# A nanobody against urease subunit gamma

The starting design is a nanobody (VHH) that sets all three CDR loops against a largely helical, glutamate-rich face of urease subunit gamma from Natronomonas pharaonis. Every structure and binding outcome here is computed, and none has been measured.

Target sequence: MNLTPKERERLTIFMAAELARRRKERGVKLNHPETVAYISDWACERAREGMSVAEIRQEATALLTREDVMDGVPELVDMVQVEPMFPDGTKLVTIHDPIRADTREQLEE

Starting nanobody: QLQLVESGGGLVQAGGSMRLSCAASRNISRYHFGWHRQAPGKQRELVAKITFGLIYYADSVKGRFTISRDNTKNTVYLQMNSLKVEDTAVYYCAADRPAFERDYWGQGTQVTVSS

Backbone model:
Amino acid sequence: MNLTPKERERLTIFMAAELARRRKERGVKLNHPETVAYISDWACERAREGMSVAEIRQEATALLTREDVMDGVPELVDMVQVEPMFPDGTKLVTIHDPIRADTREQLEE
Amino acid sequence: QLQLVESGGGLVQAGGSMRLSCAASRNISRYHFGWHRQAPGKQRELVAKITFGLIYYADSVKGRFTISRDNTKNTVYLQMNSLKVEDTAVYYCAADRPAFERDYWGQGTQVTVSS
Repeated sequence: MNLTPKERERLTIFMAAELARRRKERGVKLNHPETVAYISDWACERAREGMSVAEIRQEATALLTREDVMDGVPELVDMVQVEPMFPDGTKLVTIHDPIRADTREQLEE
Repeated sequence: QLQLVESGGGLVQAGGSMRLSCAASRNISRYHFGWHRQAPGKQRELVAKITFGLIYYADSVKGRFTISRDNTKNTVYLQMNSLKVEDTAVYYCAADRPAFERDYWGQGTQVTVSS
């Protein structure tokens, strides 16, 4: 099977994010690569649906909390950058400090 | 706590038109919206869905129904044309916010199409 580099990258992000989702569902705290994949895949899917860059940047900070990830991961993931496809073309999305809240309850306030 | 209130339902003759509205209590720009319906004795089915830039229709309503959203009025609409008796159902507005993995539902509005 011959995939382009972009197709391989997107598939790699999806597969890594799927593993991360399954681990999170079982209560396993995510490590650094799993966290990046989880956020990156989410952003790519929202872009395909037409959520704006600004909205993705803001909403992505509500995906994971400190209790969802291993100790130290929030500080290691200080930025996630992707170039997802939007309905009107590819755009750069940079998400700063995506893990901010300690718990899910704090996000839902 | 997104609250959804449907309006616009009622009695209409076959071949007629009706517009349903779904008023949201908050800014709707980050939500997916859908209209579902449930006829007596049947399972609830998705009729139309609007994400941020994509729209879906069930085959049974394509070409007759149009979903739209007005973010400035925090309202989602379902324009129903060429109504048939089989369109009779309770219509529900539903929303989800992808970041929260949570669904919100309205109370439903009855649409009755008479022949």

Residues are numbered sequentially along each chain, not by an antibody scheme. In CDR1, S29 and H32 hydrogen bond to target E55 and E49, respectively, while R30 reaches target Q58 and E59. In CDR2, T51, F52 and G53 hydrogen bond to the backbone of target E49, where a helix gives way to a loop. CDR3 rests P98 on target R46 and forms salt bridges from R97 to target E59 and from R102 to target E108.

Each candidate is made from, and compared with, the best design so far, called the parent.

## The margins of CDR2 and CDR3

The first candidate carries L54H, at a CDR2 leucine that only grazes target R48 and E49. Computed binding stays about level, and the parent is kept. The pose shifts, with H54 hydrogen bonding to the backbone of target G50 and binder R26 reaching target E108 and E109. Meanwhile, binder R30 loses its hydrogen bond to target Q58, and binder H32 and F52 lose contacts with target E49, so gains and losses may cancel.

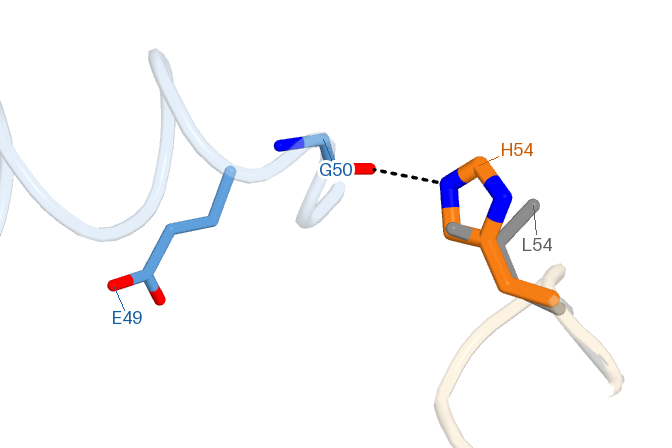
L54H near target E49 and G50, with the parent laid onto the new pose, the old side chain in gray, the new one in orange and target residues in blue. Throughout, dashed lines are the polar contacts of just the one model drawn; the text follows the consensus of the predictions, so the two can differ.

D103E lengthens an acidic CDR3 side chain that has no lasting contact with the target. The candidate scores about even with the parent and is set aside. E103 is no more engaged than the aspartate was. Elsewhere, binder R30 gains a salt bridge to target E55 and binder L54 meets target P87, while CDR2 gives up some contacts with target E49 and G50, apparently an even trade.

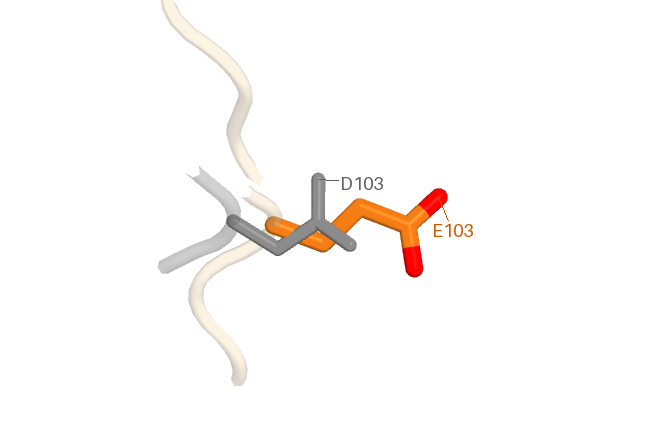
D103E on the binder, with no target residue near enough to draw.

R97N, A99L and R102N arrive together in CDR3. The arginines pair with target E59 and E108, and the alanine sits in light contact with target W42, E59, A62, L63 and R104. This candidate underperforms in silico and is dropped. It cannot be placed reliably on the target, so there are no new contacts to trust. Removing positive charges opposite an acidic surface is a plausible cause, though the larger leucine could also contribute.

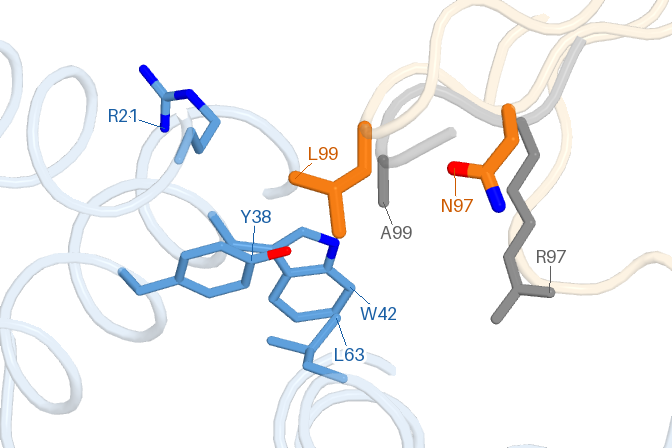
A99L and R97N with target R21, Y38, W42 and L63, the parent superimposed on the new pose.

L54R returns to the leucine that brushes target R48 and E49. Predicted binding is essentially unchanged, so the leucine stays. R54 hydrogen bonds to the backbone of target E49, and binder R26 again finds target E108 and E109, but the same contacts are lost as with L54H. A new hydrogen bond from this position seems to buy little overall.

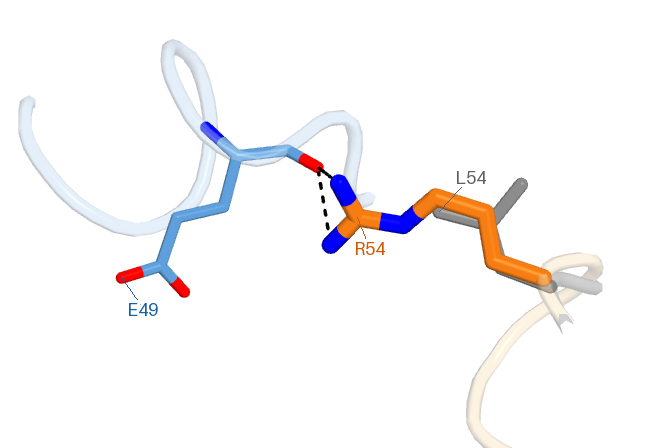
L54R beside target E49, with the parent laid onto the new pose.

## The loops facing target E49 to E59

The next candidate combines R30S, P98M and F100L. Binder R30 lies along target Q58 and E59, hydrogen bonding to the first and forming a salt bridge with the second. P98 rests on target R46, and F100 skims target A62 and L107. By the model, this combination is less likely to bind, and it is discarded. No dependable pose emerges. Losing the arginine's contacts or the proline's restraint on CDR3 could be responsible, but the effects cannot be separated.

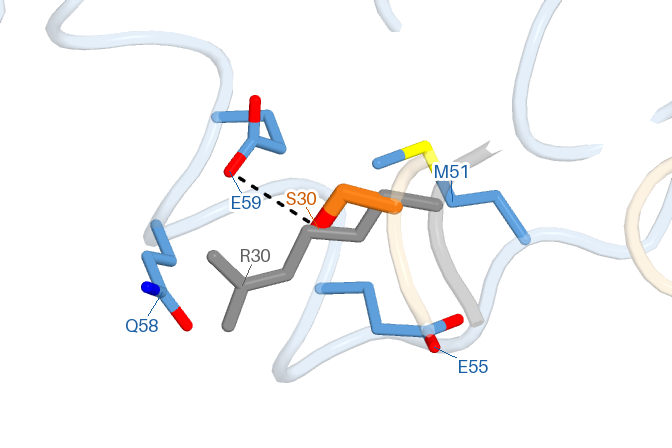
R30S with target M51, E55, Q58 and E59.

S29R, F52T and A99L alter all three loops. In the parent, S29 hydrogen bonds to target E55, F52 covers target E49, G50 and M51 while bonding backbone to backbone with E49, and A99 lightly touches the patch around target W42. Computed binding goes down, and the parent stands. The placement is uncertain, so any explanation is tentative: threonine offers much less surface than phenylalanine, and the other two mutations add bulk where there may be little room.

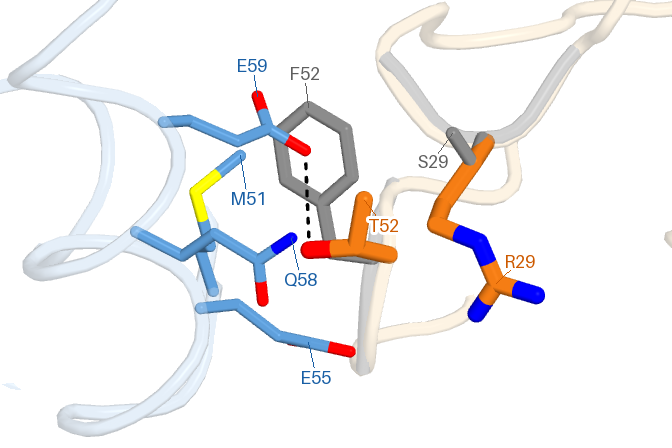
F52T and S29R with target M51, E55, Q58 and E59, the parent overlaid on the new pose.

F52W, A99L and E101Y enlarge three binder side chains: the ring over target E49 to M51, the alanine near target W42, and a glutamate that just reaches target Y38. The candidate scores below the parent and is not kept. It too lacks a convincing pose, perhaps through crowding. Each candidate containing A99L has now fallen short, which makes that mutation suspect, although it has always had company.

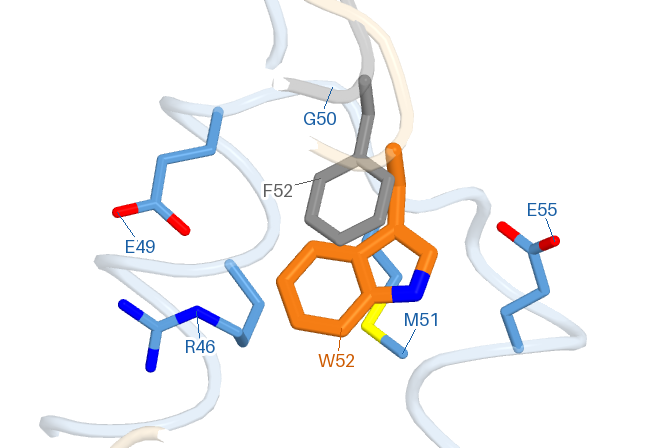
F52W with target R46, E49, G50, M51 and E55.

Another candidate brings T51R, F52L and R97K. Binder T51 and F52 both hydrogen bond to the backbone of target E49, with the F52 ring covering the adjoining loop, and R97 pairs with target E59. The set is predicted to diminish binding and is left behind. The model settles on no clear binding mode. Leucine stays hydrophobic and lysine stays positive, so shape may matter at those positions, or the arginine at 51 may simply not fit.

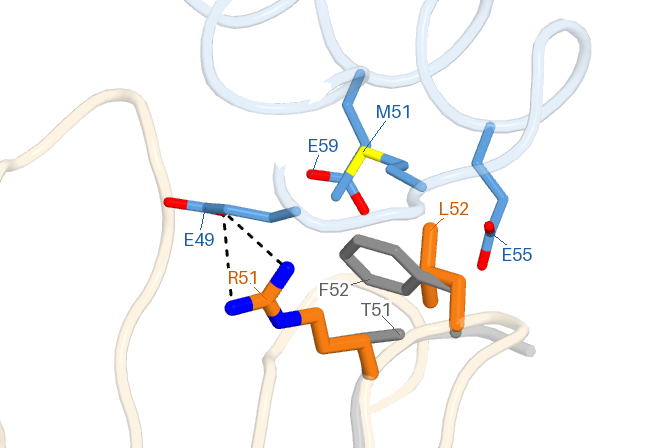
F52L and T51R with target E49, M51, E55 and E59, the parent laid onto the new pose.

G53A, L54R and E101D replace a glycine whose backbone bonds to that of target E49, along with two residues in glancing contact, L54 with target R48 and E49 and E101 with target Y38. The result is a tie in silico, and the parent remains. A53 loses the backbone bond, R54 and D101 hold no stable contact, and binder H32 and F52 also lose contacts around target E49. Gains elsewhere may compensate: binder Q1 hydrogen bonds to target E108, R97 lies against target E59, and the P98 backbone bonds to target W42.

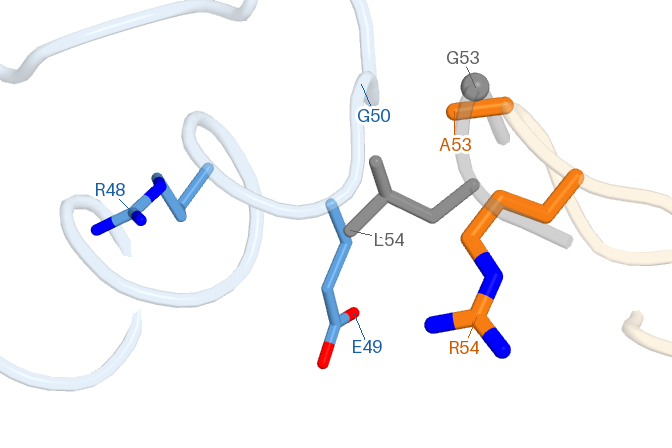
G53A and L54R with target R48, E49 and G50.

F52Y adds a hydroxyl to the ring lying on target E49, G50 and M51. Computed binding hardly moves, and phenylalanine is retained. Tyrosine covers the same residues, though without the backbone hydrogen bond. Binder R26 gains a salt bridge to target E109, and binder E101 engages target K24 and Y38. The shared six-membered ring probably does the useful work, since the extra polar contacts bring no evident net benefit.

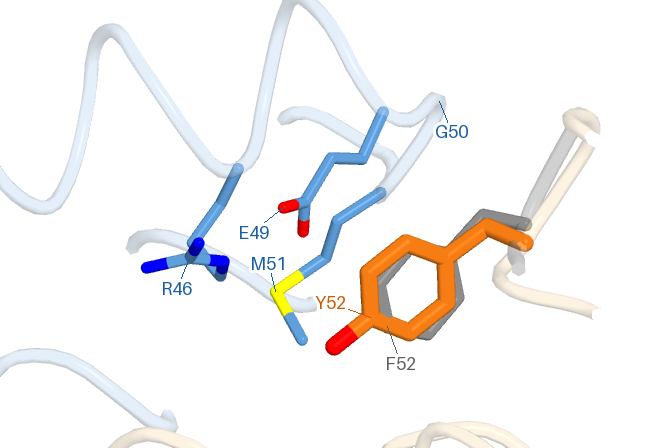
F52Y with target R46, E49, G50 and M51.

R30T, F33L and F100I come next. Binder R30 is the arginine bonded to target Q58 and E59, F33 has no persistent target contact, and F100 only skims target A62 and L107. Computed binding goes up by a large margin, and this candidate becomes the parent, carrying all three mutations forward. T30 nestles against target M51, E55 and E59, I100 sits against target L107, and L33 stays out of the interface.

Compact, branched side chains may let the surfaces fit more closely, and L33 could help indirectly by changing how the loops are supported. No single mutation can take the credit. Still, the salt bridge from position 30 is dispensable in this combination, which cautions against blaming the earlier R30S candidate's result on its loss alone.

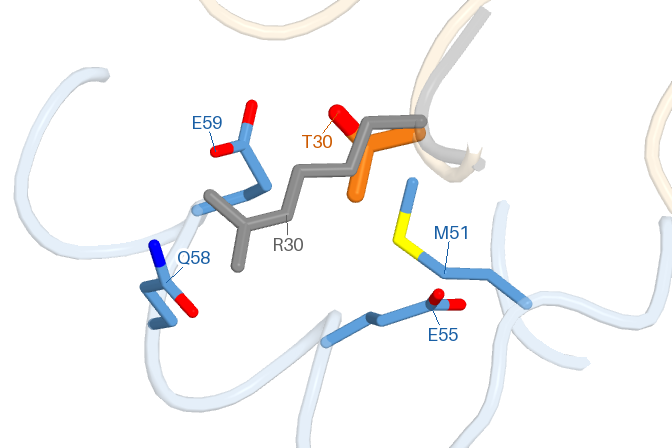
R30T with target M51, E55, Q58 and E59.

## CDR3 beside target W42

A99V enlarges an alanine that, in the new parent, rests against target E59. The candidate performs about the same in silico, so alanine stays. Valine contacts target W42, E59, A62 and L63, and binder H32 and F52 add contacts with target E49. There seems to be room for a small branched residue, but the contacts do not explain why filling it brings no gain.

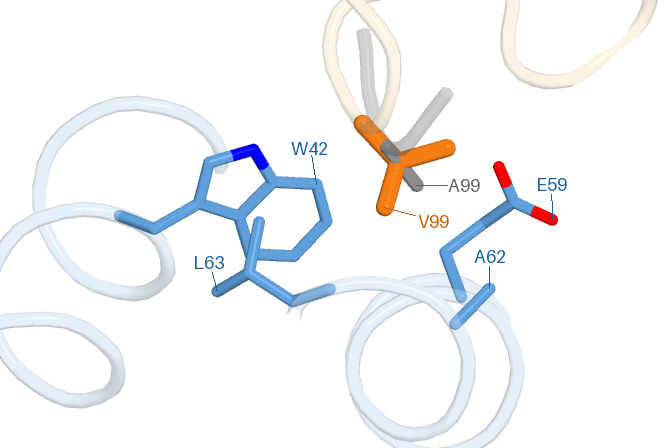
A99V among target W42, E59, A62 and L63.

## CDR2 over target E49, and the base of CDR3

F52H puts a smaller, more polar ring in place of the phenylalanine covering target E49, G50 and M51. It underperforms in silico and is not adopted. Histidine touches the same residues, so the difference probably lies in the quality of the contact. An exposed glycine and a methionine offer a surface that should suit the larger, less polar rings of phenylalanine and tyrosine.

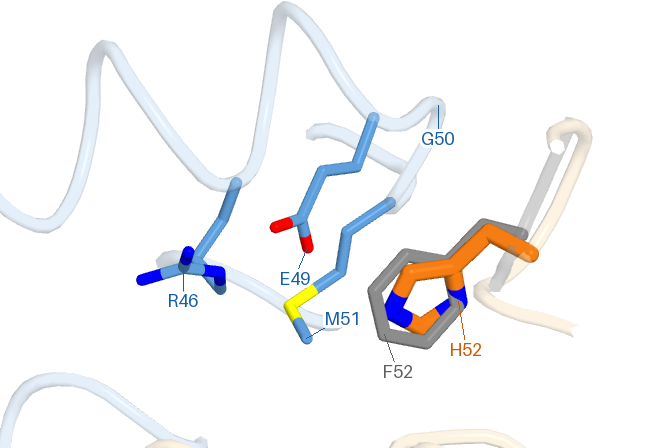
F52H with target R46, E49, G50 and M51.

T51L changes a threonine that hydrogen bonded to the backbone of target E49 at the start but only brushes that residue in the current parent. The mutation is predicted to boost binding, and the candidate becomes the parent. L51 now lies against target E49. Glutamate has a nonpolar stem beneath its charged tip, and leucine plausibly covers it better than an underused threonine does.

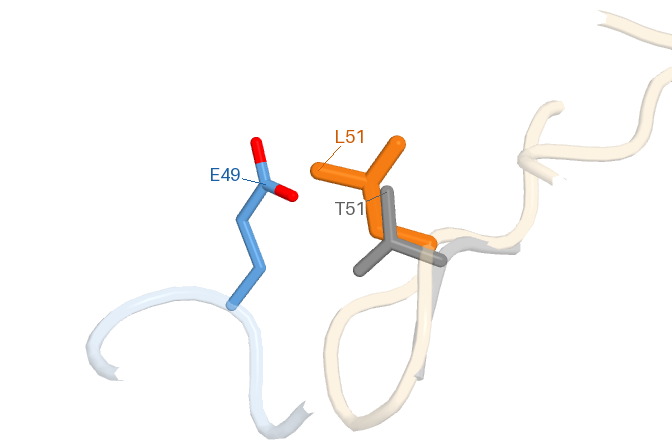
T51L beside target E49.

F52R swaps the ring on target E49, G50 and M51 for a long, positively charged side chain. This candidate scores far below the parent and is rejected. Arginine reaches the same residues and even forms a salt bridge with target E55. CDR3 gains contacts with target Y38, A62 and E108, but binder L54 comes away from target E49 and binder P98 from target W42. As with histidine, the likely lesson is that this spot prefers a broad nonpolar face, which an exposed ion pair cannot replace.

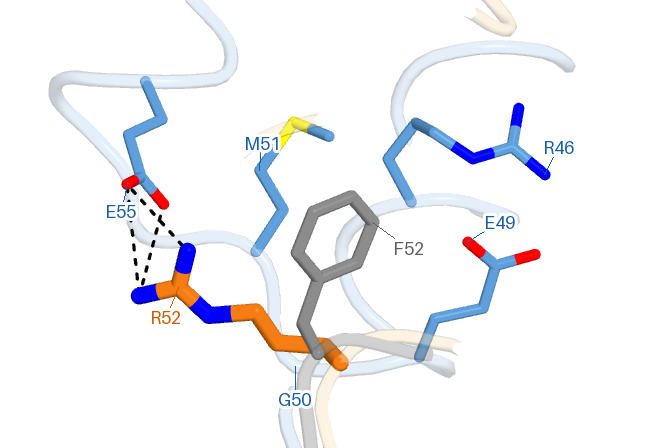
F52R with target R46, E49, G50, M51 and E55.

D96Y replaces an aspartate at the base of CDR3 that makes no sustained contact with the target. The candidate slightly outperforms the parent in silico and takes its place. Tyrosine makes no sustained contact either, so direct interactions do not explain the small gain. Removing a negative charge near an acidic target, or steadying the loop, might contribute.

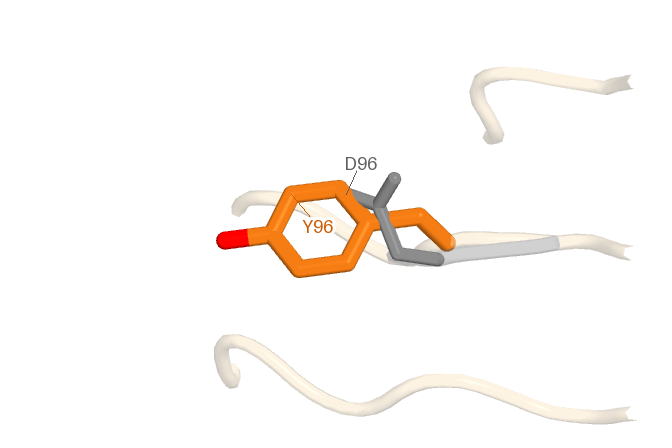
D96Y on the binder, with no target residue close enough to show.

## The interface as a whole

The best design carries R30T, F33L, T51L, D96Y and F100I. It scores far above the starting nanobody, and its interface is predicted with confidence.

Final nanobody: QLQLVESGGGLVQAGGSMRLSCAASRNISTYHLGWHRQAPGKQRELVAKILFGLIYYADSVKGRFTISRDNTKNTVYLQMNSLKVEDTAVYYCAAYRPAIERDYWGQGTQVTVSS

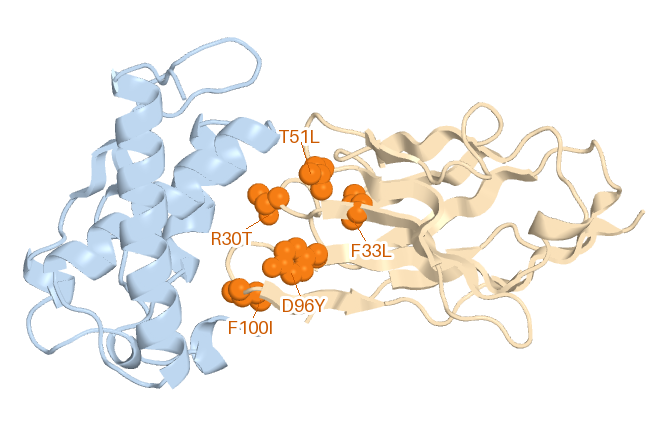
The whole final complex, with the target in pale blue, the binder in pale orange and side chains that differ from the start as orange spheres.

Although the site is acidic, the predictions favor close nonpolar contact over target E49, G50 and M51. The clearest evidence supports leucine at binder position 51 and phenylalanine at 52, where tyrosine is about equivalent in the starting design. Binder L54 adds to the cover of target E49, while H32 and the G53 backbone hydrogen bond to it. Threonine at binder position 30, against target M51, E55 and E59, and isoleucine at 100, toward target L107, are favored as a set with L33. Tyrosine at 96 adds a little, apparently indirectly.

Around this core, compact binder residues P98 and A99 sit against target W42, and binder S29 hydrogen bonds to target E55. Binder arginines R26, R97 and R102 pair with target E109, E59 and E108, respectively. These contacts look worth preserving, though their individual importance is not established.

The predictions argue against histidine and especially arginine at binder position 52. More tentatively, because the mutations come in groups, they discourage leucine at 99 and replacing the CDR3 arginines. Extra polar contacts from binder positions 54 and 101 show no net benefit, so the modelled preference is for a snug, largely nonpolar core with the existing salt bridges around it.